Interviewer: The target is small ubiquitin-related modifier from a flowering plant.

Target sequence: MSATQEEDKKPGDQGPAHINLKVKGQDGNEVFFRIKRATQLKKLMTAYCDRQSVDFNSIAFLFDGRRLRAEQTPDELDMEEGDEIDAMLHQTGGVAIC

Starting antibody Fv, with heavy (HC) and light (LC) chains each numbered sequentially: VH: QVQLVQSGAEVKKPGASVKVSCKGSGYTFTKYIIHWVRQAPGQRLEWIGEISPSRGIARYNQKFKGRVTLTVDISASTAYMELSSLRSEDTAVYYCARQNPLPQAFVIWGQGTLVTVSS VL: DVVMTQSPLSLPVTPGEPASISCRSSQSLLDLFGINLLNWYLQKPGQSPQLLIYGGSNRASGVPDRFSGSGSGTDFTLKISRVEAEDVGVYYCMQNHKYPYTFGQGTKVEIK

Predicted structure:
């Protein structure tokens, strides 16, 4: 069997319905998620926090110079296959301004 | 120190174009979104748009659709705003501002660039 | 577009007295994290705007504690407990919840 590798990507004007995203923690650990482009990122954020055994409100997720909001979708943010999200421990009472 | 330094004042005729520069220094240019905001004399601040330097993706206030173009030159750590088909009501001070992600706000502002459009 | 409405538009104050500025949005600015995407800026005469308050109630670095922000959702207030001469200028609320980002009309604070 010379061609056993299956490729599920389908090109088109609308782009793929799903994308793979990488969440990188401050410890350097990476977690990969496959998510629909139209699904709120709350799903990814909740799944990440559950896997890390941390409270949902204890993590700030950063992408492309902004803090992600739970109601945003990959489509709204123009996310692409393999994009990286940084997960940072969120200090109670705010973060330092630089 | 973190700074945004803008190009100097411009005087333009109606129908012309203007390109304002905003040079960032003292930080990693590609890590922060640059916003453009204007203020006509005696008027409120008005958001024009934003650009992600790392992705080159811009988003615009629909009020300016078709007349404004935001670009970056990463090697020069400089953002640009070009406004075409100028009208007298485009006379304003134009600001660039850097958005911090935490807190998500415009923390660093350029000094402003006066653009005067007169016949 | 989210409409931001400030009141009053002009606020003459006596030095040492308190000042209060209202900002209302046409839509809730509260996200699913419970964060209000509402910021306050001060533009002193002849200067660029400067950040005073973010997230509705958090003071930016270097901002004196006489400035405080409160409110949630659609109704927000900026208070100055004792106005000083250096506090004159135009105060703007701004929402960064939905595109296009929008500012209030501004409240001009001046010494009477």
């Amino acid at each position: 069997m010379s061609a056993t590798q299956e490729e599920d990507k389908k090109p088109g004007d609308q782009g793929p319905a799903h994308i793979n995203l990488k969440v990188k923690g401050q410890d350097g650990n990476e977690v990969f998620f496959r998510i629909k482009r139209a699904t709120q990122l709350k799903k990814l954020m909740t799944a990440y926090c559950d896997r890390q055994s941390v409270d949902f409100n204890s993590i700030a997720f950063l992408f492309d110079g902004r803090r992600l909001r739970a109601e945003q979708t990959p489509d709204e943010l123009d996310m692409e296959e393999g994009d990286e999200i940084d997960a940072m421990l969120h200090q109670t009472g705010g973060v330092a301004i630089c | 120190q973190v700074q945004l330094v803008q190009s100097g004042a411009e005087v333009k005729k109606p129908g012309a174009s203007v390109k304002v520069s905003c040079k960032g220094s003292g930080y990693t240019f590609t890590k922060y979104i640059i916003h453009w905001v204007r203020q006509a004399p005696g008027q409120r601040l008005e958001w024009i748009g934003e650009i992600s330097p790392s992705r080159g993706i811009a988003r615009y206030n629909q009020k300016f659709k078709g007349r404004v173009t935001l670009t970056v030159d990463i090697s020069a750590s400089t953002a640009y705003m070009e406004l075409s088909s100028l009208r007298s009501e485009d006379t304003a001070v134009y600001y660039c501002a850097r958005q911090n992600p935490l807190p998500q706000a415009f923390v660093i502002w350029g000094q402003g660039t006066l653009v005067t459009v007169s016949s | 577009d989210v409409v931001m409405t400030q009141s009053p538009l002009s606020l003459p104050v006596t030095p040492g007295e308190p000042a209060s500025i209202s900002c209302r949005s046409s839509q809730s600015l509260l996200d699913l994290f419970g964060i209000n995407l509402l910021n306050w800026y001060l533009q002193k005469p002849g200067q660029s705007p400067q950040l005073l308050i973010y997230g509705g109630s958090n003071r930016a670095s270097g901002v004196p504690d006489r400035f405080s922000g409160s409110g949630s959702g659609t109704d927000f207030t900026l208070k100055i407990s004792r106005v000083e001469a250096e506090d004159v200028g135009v105060y703007y609320c701004m929402q960064n919840h939905k595109y296009p980002y929008t500012f209030g009309q501004g409240t001009k604070v001046e010494i009477k």

Designer: All the structures and binding effects here come from computation, not measurement.

Interviewer: Round one changes HC serine 52 to isoleucine and HC serine 54 to phenylalanine. Both serines, in CDR-H2, hydrogen-bond to target Asp64. Does the variant retain less predicted affinity than the start, our reference?

Designer: Yes, it is predicted to retain far less, and no reliable bound structure emerges. Neither hydrophobic side chain can replace a hydroxyl, which probably leaves Asp64 short of partners.

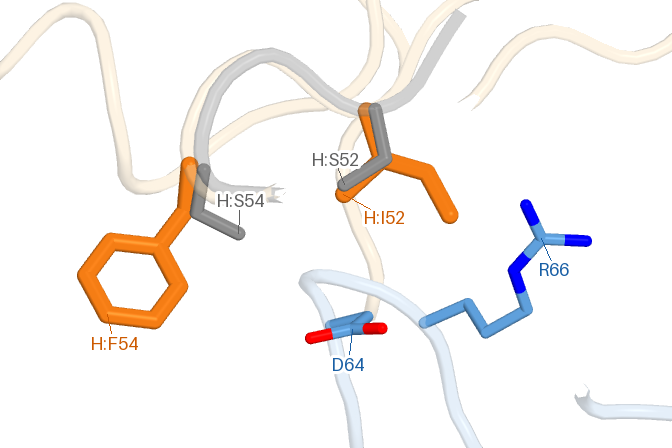
HC serine 52 to isoleucine and serine 54 to phenylalanine, with old side chains gray, new ones orange, and target Asp64 and Arg66 blue. Here and below, any dashes link polar atoms that lie close in one sampled model; the discussion ignores those that don't recur across predictions.

Interviewer: Round two changes HC isoleucine 33 to serine and LC histidine 97 to tyrosine. The CDR-H1 isoleucine rests against target Arg66, and the CDR-L3 histidine's backbone bonds to target Arg69. Is the variant expected to bind less well?

Designer: Yes, far weaker binding is predicted. The complex is too uncertain to show which change is responsible.

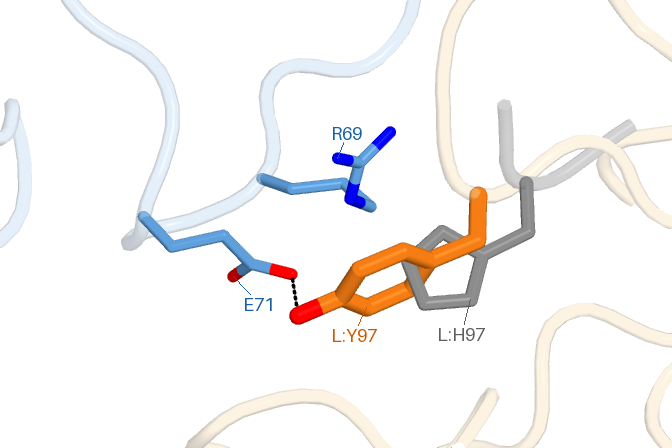
LC histidine 97 to tyrosine, with target Arg69 and Glu71.

Interviewer: Round three changes HC arginine 59 to glutamine, HC asparagine 100 to arginine and LC leucine 37 to glutamate. How is computed affinity affected?

Designer: HC Arg59 pairs with target Asp78 and bonds to the target's Glu76 backbone, HC Asn100 has no stable contact, and LC Leu37 lies against target Arg69. Predicted affinity drops sharply. There is no dependable structure, but losing the salt bridge may contribute.

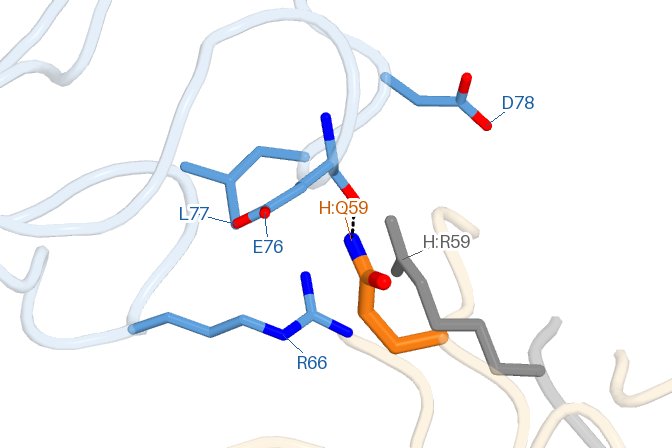
HC arginine 59 to glutamine, with target Arg66, Glu76 and Asp78.

Interviewer: Round four changes only HC arginine 59 to histidine. Besides making those bonds, this CDR-H2 arginine sits near the like charge of target Arg66. Is the variant predicted to bind more tightly?

Designer: No, modelled binding is weaker, and the placement is uncertain. Histidine is shorter and mostly neutral, so reaching target Asp78 seems to matter more than easing repulsion.

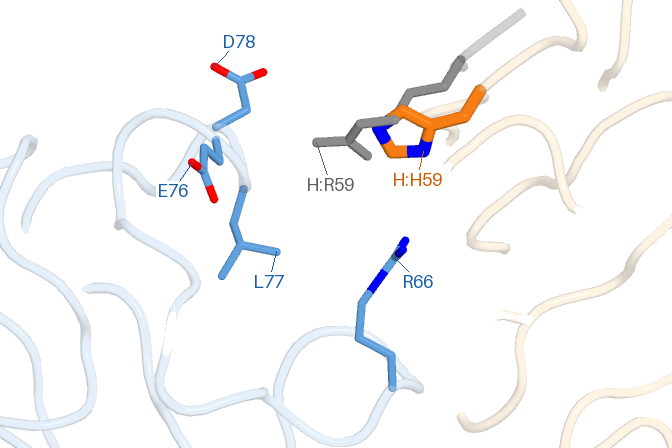
HC arginine 59 to histidine, with target Arg66, Glu76 and Asp78.

Interviewer: Round five changes LC histidine 97 to tyrosine alone, where the contact is the backbone bond to target Arg69. Gain, loss or neutral?

Designer: A large predicted gain, making this the reference. Tyrosine keeps that bond, lies against Arg69 and hydrogen-bonds to target Glu71. Its ring and hydroxyl apparently serve both loop residues at once. This also implicates HC Ser33 in round two.

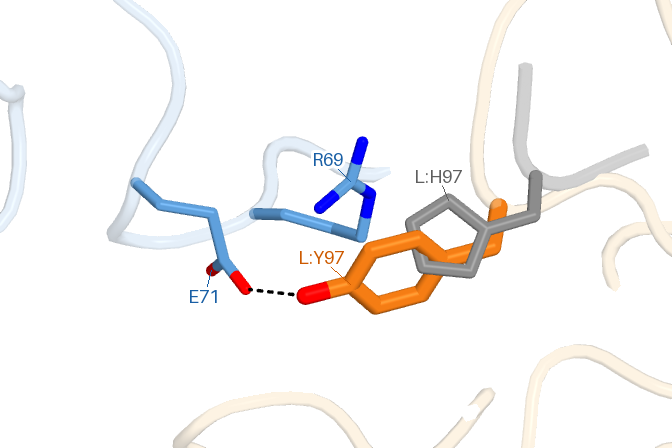
LC histidine 97 to tyrosine, with target Arg69 and Glu71.

Interviewer: Round six changes HC isoleucine 33 to serine and LC phenylalanine 33 to glutamine. The isoleucine contacts target Gly65 and Arg66; the CDR-L1 phenylalanine contacts target Met45, Phe56, Arg69 and Ala70. Does this strengthen modelled binding?

Designer: Yes, predicted binding strengthens, and both changes enter the reference. Serine only grazes Arg66, but glutamine stays against Phe56 and hydrogen-bonds to target Arg67 and the backbone of Phe56 and Ile59. Only glutamine separates this design from round two's, so it earns the credit, probably by satisfying exposed backbone groups.

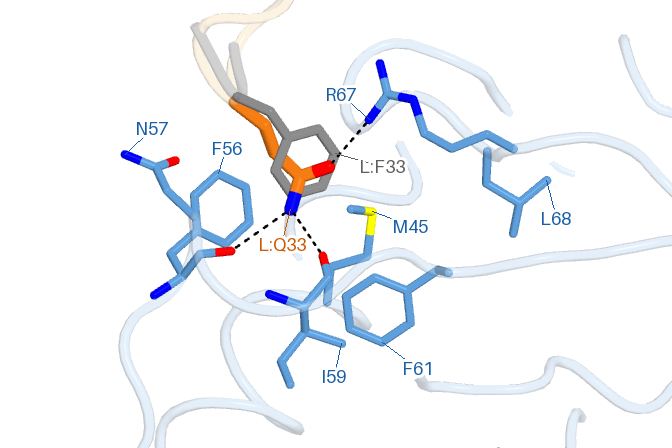
LC phenylalanine 33 to glutamine, with target Met45, Phe56, Ile59 and Arg67.

Interviewer: Round seven changes HC lysine 31 to asparagine and HC arginine 55 to tyrosine. Is less computed affinity retained?

Designer: The lysine brushes target Gly65, while the arginine touches target Asp64, bonds to the Asp78 backbone and pairs with Glu80 and Asp83. Far less affinity is predicted, with no trustworthy structure. The likelier cause is removing a positive charge from that acidic patch.

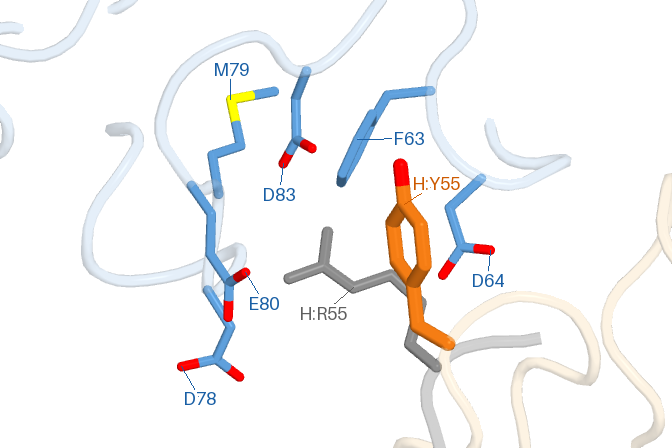
HC arginine 55 to tyrosine, with target Asp64, Asp78, Glu80 and Asp83.

Interviewer: Round eight changes LC aspartate 31 to arginine, LC asparagine 58 to serine and LC tyrosine 97 to leucine. Is this expected to bind less well than the reference?

Designer: The aspartate pairs with target Arg67 and touches Arg69, the asparagine has no lasting contact, and the tyrosine holds target Arg69 and Glu71. Much weaker binding is predicted. The geometry is unresolved, but charge repulsion and the missing hydroxyl are both plausible causes.

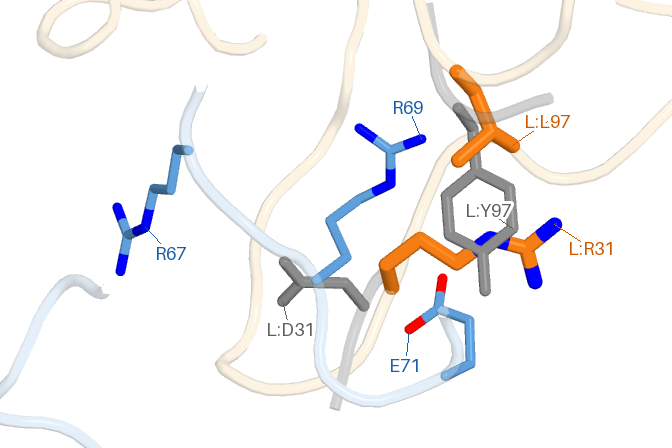
LC aspartate 31 to arginine and tyrosine 97 to leucine, with target Arg67, Arg69 and Glu71.

Interviewer: Round nine changes HC arginine 55 to lysine, HC arginine 59 to valine and HC leucine 102 to isoleucine. The arginines engage the acidic patch, and the CDR-H3 leucine covers target Ala60 and Leu62 on a strand. What happens to predicted affinity?

Designer: Computed affinity decreases. Lysine keeps the salt bridge to target Asp83 but not Glu80, valine loses target Asp78, and isoleucine shifts to target Met88 and Ile97. Reduced charge pairing may explain it.

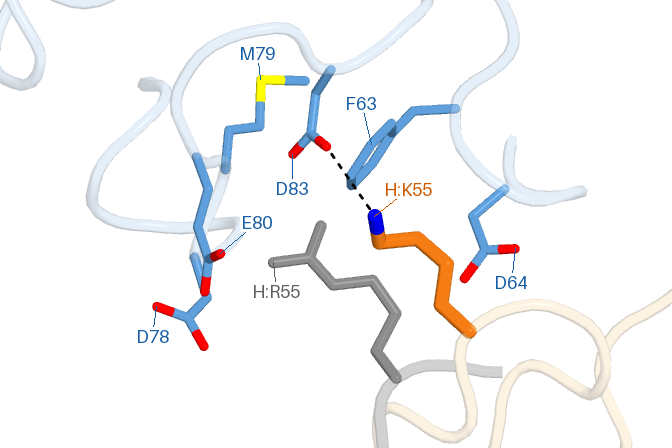
HC arginine 55 to lysine, with target Asp64, Glu80 and Asp83.

Interviewer: Round ten changes LC glutamine 33 to tyrosine. The glutamine bonds to target Arg67 and the Phe56 and Ile59 backbone. Is modelled binding tighter?

Designer: No, it is predicted to be far weaker, without a settled binding mode. A bulky ring probably cannot reproduce the amide's hydrogen bonds.

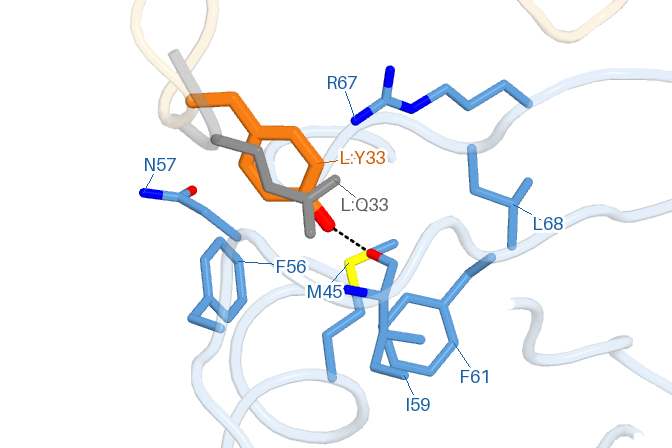
LC glutamine 33 to tyrosine, with target Phe56, Ile59 and Arg67.

Interviewer: Round eleven changes HC serine 54 to aspartate. The serine hydrogen-bonds to target Asp64. How would you label it?

Designer: A predicted loss. The aspartate finds no stable contact, although HC Leu102 picks up target Met88. Replacing a hydrogen-bond donor with a negative charge probably repels Asp64.

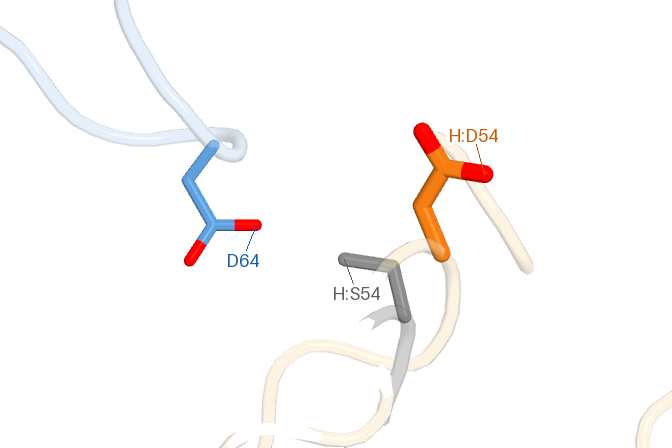
HC serine 54 to aspartate, with target Asp64.

Interviewer: Round twelve changes LC tyrosine 97 to glutamate. The tyrosine lies against target Arg69 and Glu71 and bonds to both. Does predicted binding strengthen?

Designer: No, modelled binding gets much weaker. Glutamate gains a salt bridge to Arg69 but sits near the like charge of Glu71, and HC Arg59 loses its pairing with target Asp78. Repulsion and the missing ring seem to outweigh the new bridge.

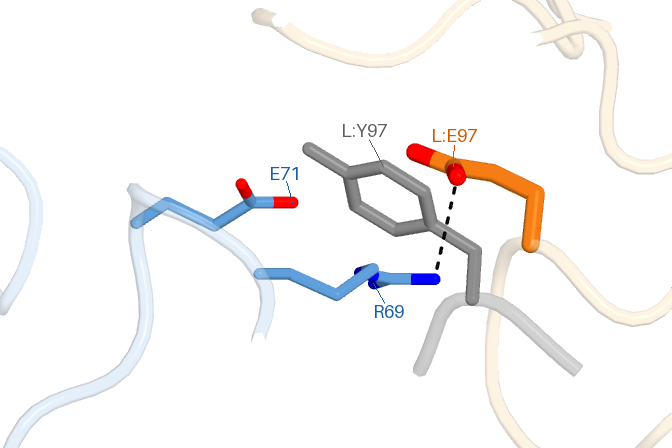
LC tyrosine 97 to glutamate, with target Arg69 and Glu71.

Interviewer: Round thirteen changes HC serine 52 to asparagine, LC isoleucine 35 to histidine and LC tyrosine 97 to isoleucine. On the target, the serine engages Asp64, the isoleucine Arg67, and the tyrosine Arg69 and Glu71. Does the variant hold less computed affinity?

Designer: Yes, far less is predicted. Asparagine and histidine both hydrogen-bond to the same partners, but LC Ile97 keeps only Arg69. Losing Glu71 is a likely cause, though it isn't isolated here.

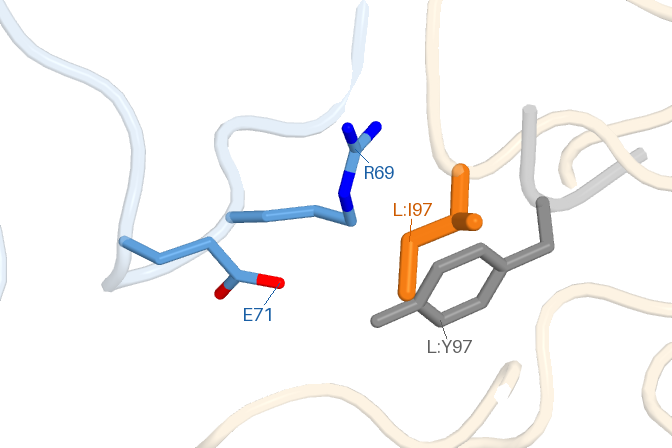
LC tyrosine 97 to isoleucine, with target Arg69 and Glu71.

Interviewer: Round fourteen changes HC serine 33 to threonine, HC serine 54 to lysine and LC glutamine 33 to arginine. Is poorer binding expected?

Designer: HC Ser33 skims target Arg66, HC Ser54 bonds to target Asp64, and the glutamine bonds to target backbone and Arg67. Far poorer binding is predicted. Threonine settles against Arg66, but lysine hardly contacts Asp64. Arginine keeps the backbone bonds yet brings positive charge beside Arg67, which loses LC Asp31 and LC Ile35. Either disruption could contribute.

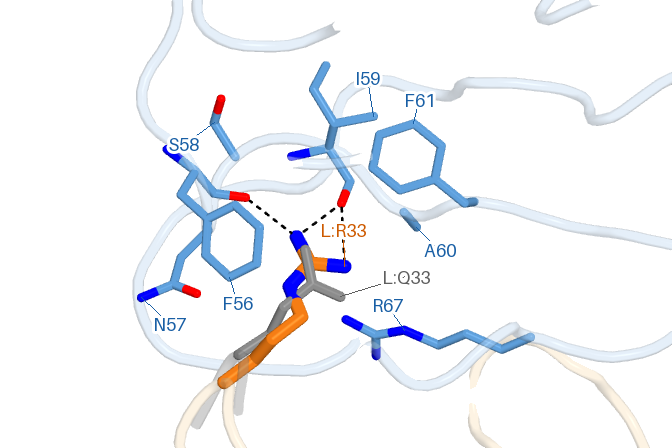
LC glutamine 33 to arginine, with target Phe56, Asn57, Ile59 and Arg67.

Interviewer: Round fifteen changes HC leucine 102 to phenylalanine, LC aspartate 31 to glycine and LC isoleucine 35 to proline. The leucine covers target Ala60 and Leu62, and both LC residues hold target Arg67. What is the predicted effect on affinity?

Designer: Computed affinity falls steeply. Phenylalanine adds target Arg67, Met88 and Ile97, but glycine and proline let go of Arg67, LC Gln33 loses its bond there, and HC Pro101 leaves target Gly65 and Arg66. Extra hydrophobic contact apparently cannot offset a looser hold on this loop.

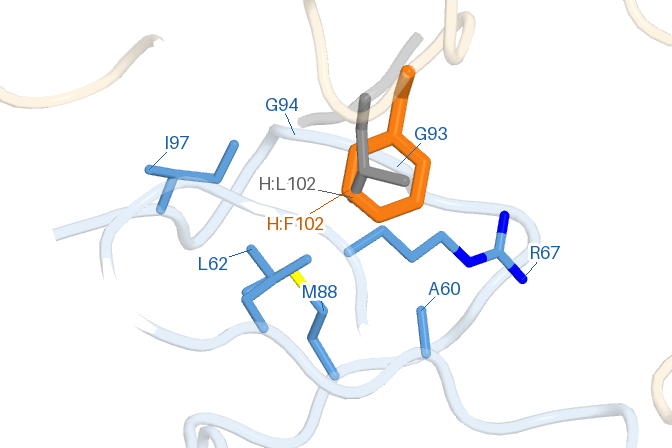
HC leucine 102 to phenylalanine, with target Ala60, Leu62, Arg67, Met88 and Ile97.

Interviewer: Round sixteen pairs HC leucine 102 to phenylalanine with LC tyrosine 97 to histidine. The leucine sits on that same strand, and the tyrosine spans target Arg69 and Glu71. Is this expected to bind more tightly?

Designer: No, predicted binding is far weaker. Phenylalanine adds target Met88 and His90, while histidine keeps only the backbone bond to Arg69. Undoing round five probably accounts for much of this, leaving phenylalanine's own effect unknown.

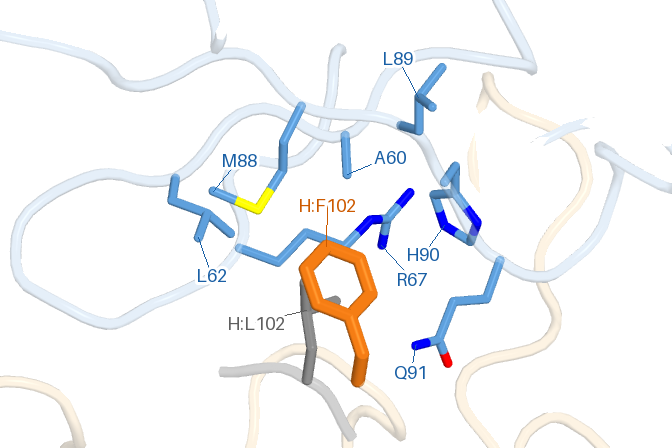
HC leucine 102 to phenylalanine, with target Ala60, Leu62, Met88 and His90.

Interviewer: Round seventeen changes HC proline 101 to glutamate and LC isoleucine 35 to threonine. The proline nestles against target Leu62, Gly65 and Arg66, and the isoleucine against target Arg67. Gain, loss or neutral?

Designer: A large predicted loss, with no credible complex to inspect. Both changes replace nonpolar surfaces with polar ones, and removing proline may also loosen CDR-H3.

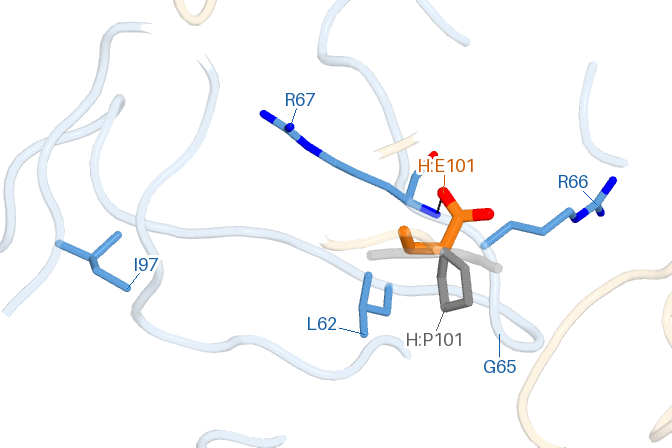
HC proline 101 to glutamate, with target Leu62, Gly65 and Arg66.

Interviewer: Round eighteen changes HC serine 33 to isoleucine, HC glutamine 104 to asparagine and LC leucine 37 to alanine. The serine grazes target Arg66, the glutamine brushes target Arg67, and the leucine rests on target Arg69. Is modelled binding strengthened?

Designer: Yes, predicted binding is stronger, and this becomes the reference. Isoleucine restores packing on Arg66, asparagine lightly touches Arg67 and Arg69, and alanine skims Arg69. HC Arg55 trades its salt bridge with target Asp83 for one with Asp64. Rounds two and five suggest isoleucine helps, but these changes aren't separated here.

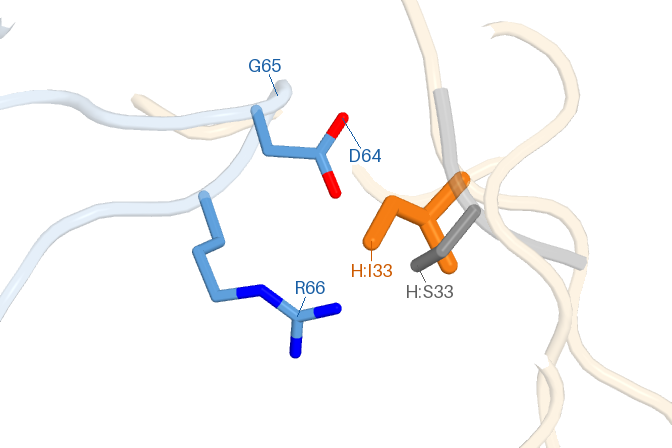
HC serine 33 to isoleucine, with target Asp64, Gly65 and Arg66.

Interviewer: Which design ranks highest overall?

Designer: That one, predicted to bind far better than the start. It carries HC Asn104, LC Gln33, LC Ala37 and LC Tyr97, with HC Ile33 restored.

Its sequence: VH: QVQLVQSGAEVKKPGASVKVSCKGSGYTFTKYIIHWVRQAPGQRLEWIGEISPSRGIARYNQKFKGRVTLTVDISASTAYMELSSLRSEDTAVYYCARQNPLPNAFVIWGQGTLVTVSS VL: DVVMTQSPLSLPVTPGEPASISCRSSQSLLDLQGINALNWYLQKPGQSPQLLIYGGSNRASGVPDRFSGSGSGTDFTLKISRVEAEDVGVYYCMQNYKYPYTFGQGTKVEIK

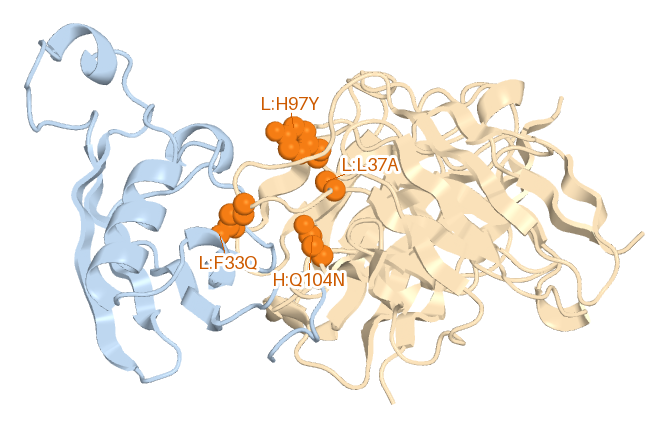
The final complex, with the target pale blue, the binder pale orange, and side chains that differ from the start as orange spheres.

Interviewer: What does this target want from a binder?

Designer: The predictions favor a close hold on the target loop from Asp64 to Glu71. The clearest preferences are tyrosine at LC 97, spanning target Arg69 and Glu71, and glutamine at LC 33, bonding to target Arg67 and nearby backbone.

For the target's acidic residues, they favor small donors at HC Ser52 and Ser54 and long positive side chains at HC Arg55 and Arg59. The target's arginines take nonpolar packing from HC Ile33, HC Pro101 and LC Ile35, and polar partners in HC Glu50, LC Asp31, LC Asn96 and LC Tyr99. HC Leu102 covers the neighboring strand. Many of these assignments rest only on modelled contacts or combined changes.

The predictions disfavor aromatic rings at LC 33, acids at HC 54 or LC 97, and replacing either CDR-H2 arginine. They also caution against gaining a salt bridge or hydrophobic contact at the expense of the existing hold on the loop.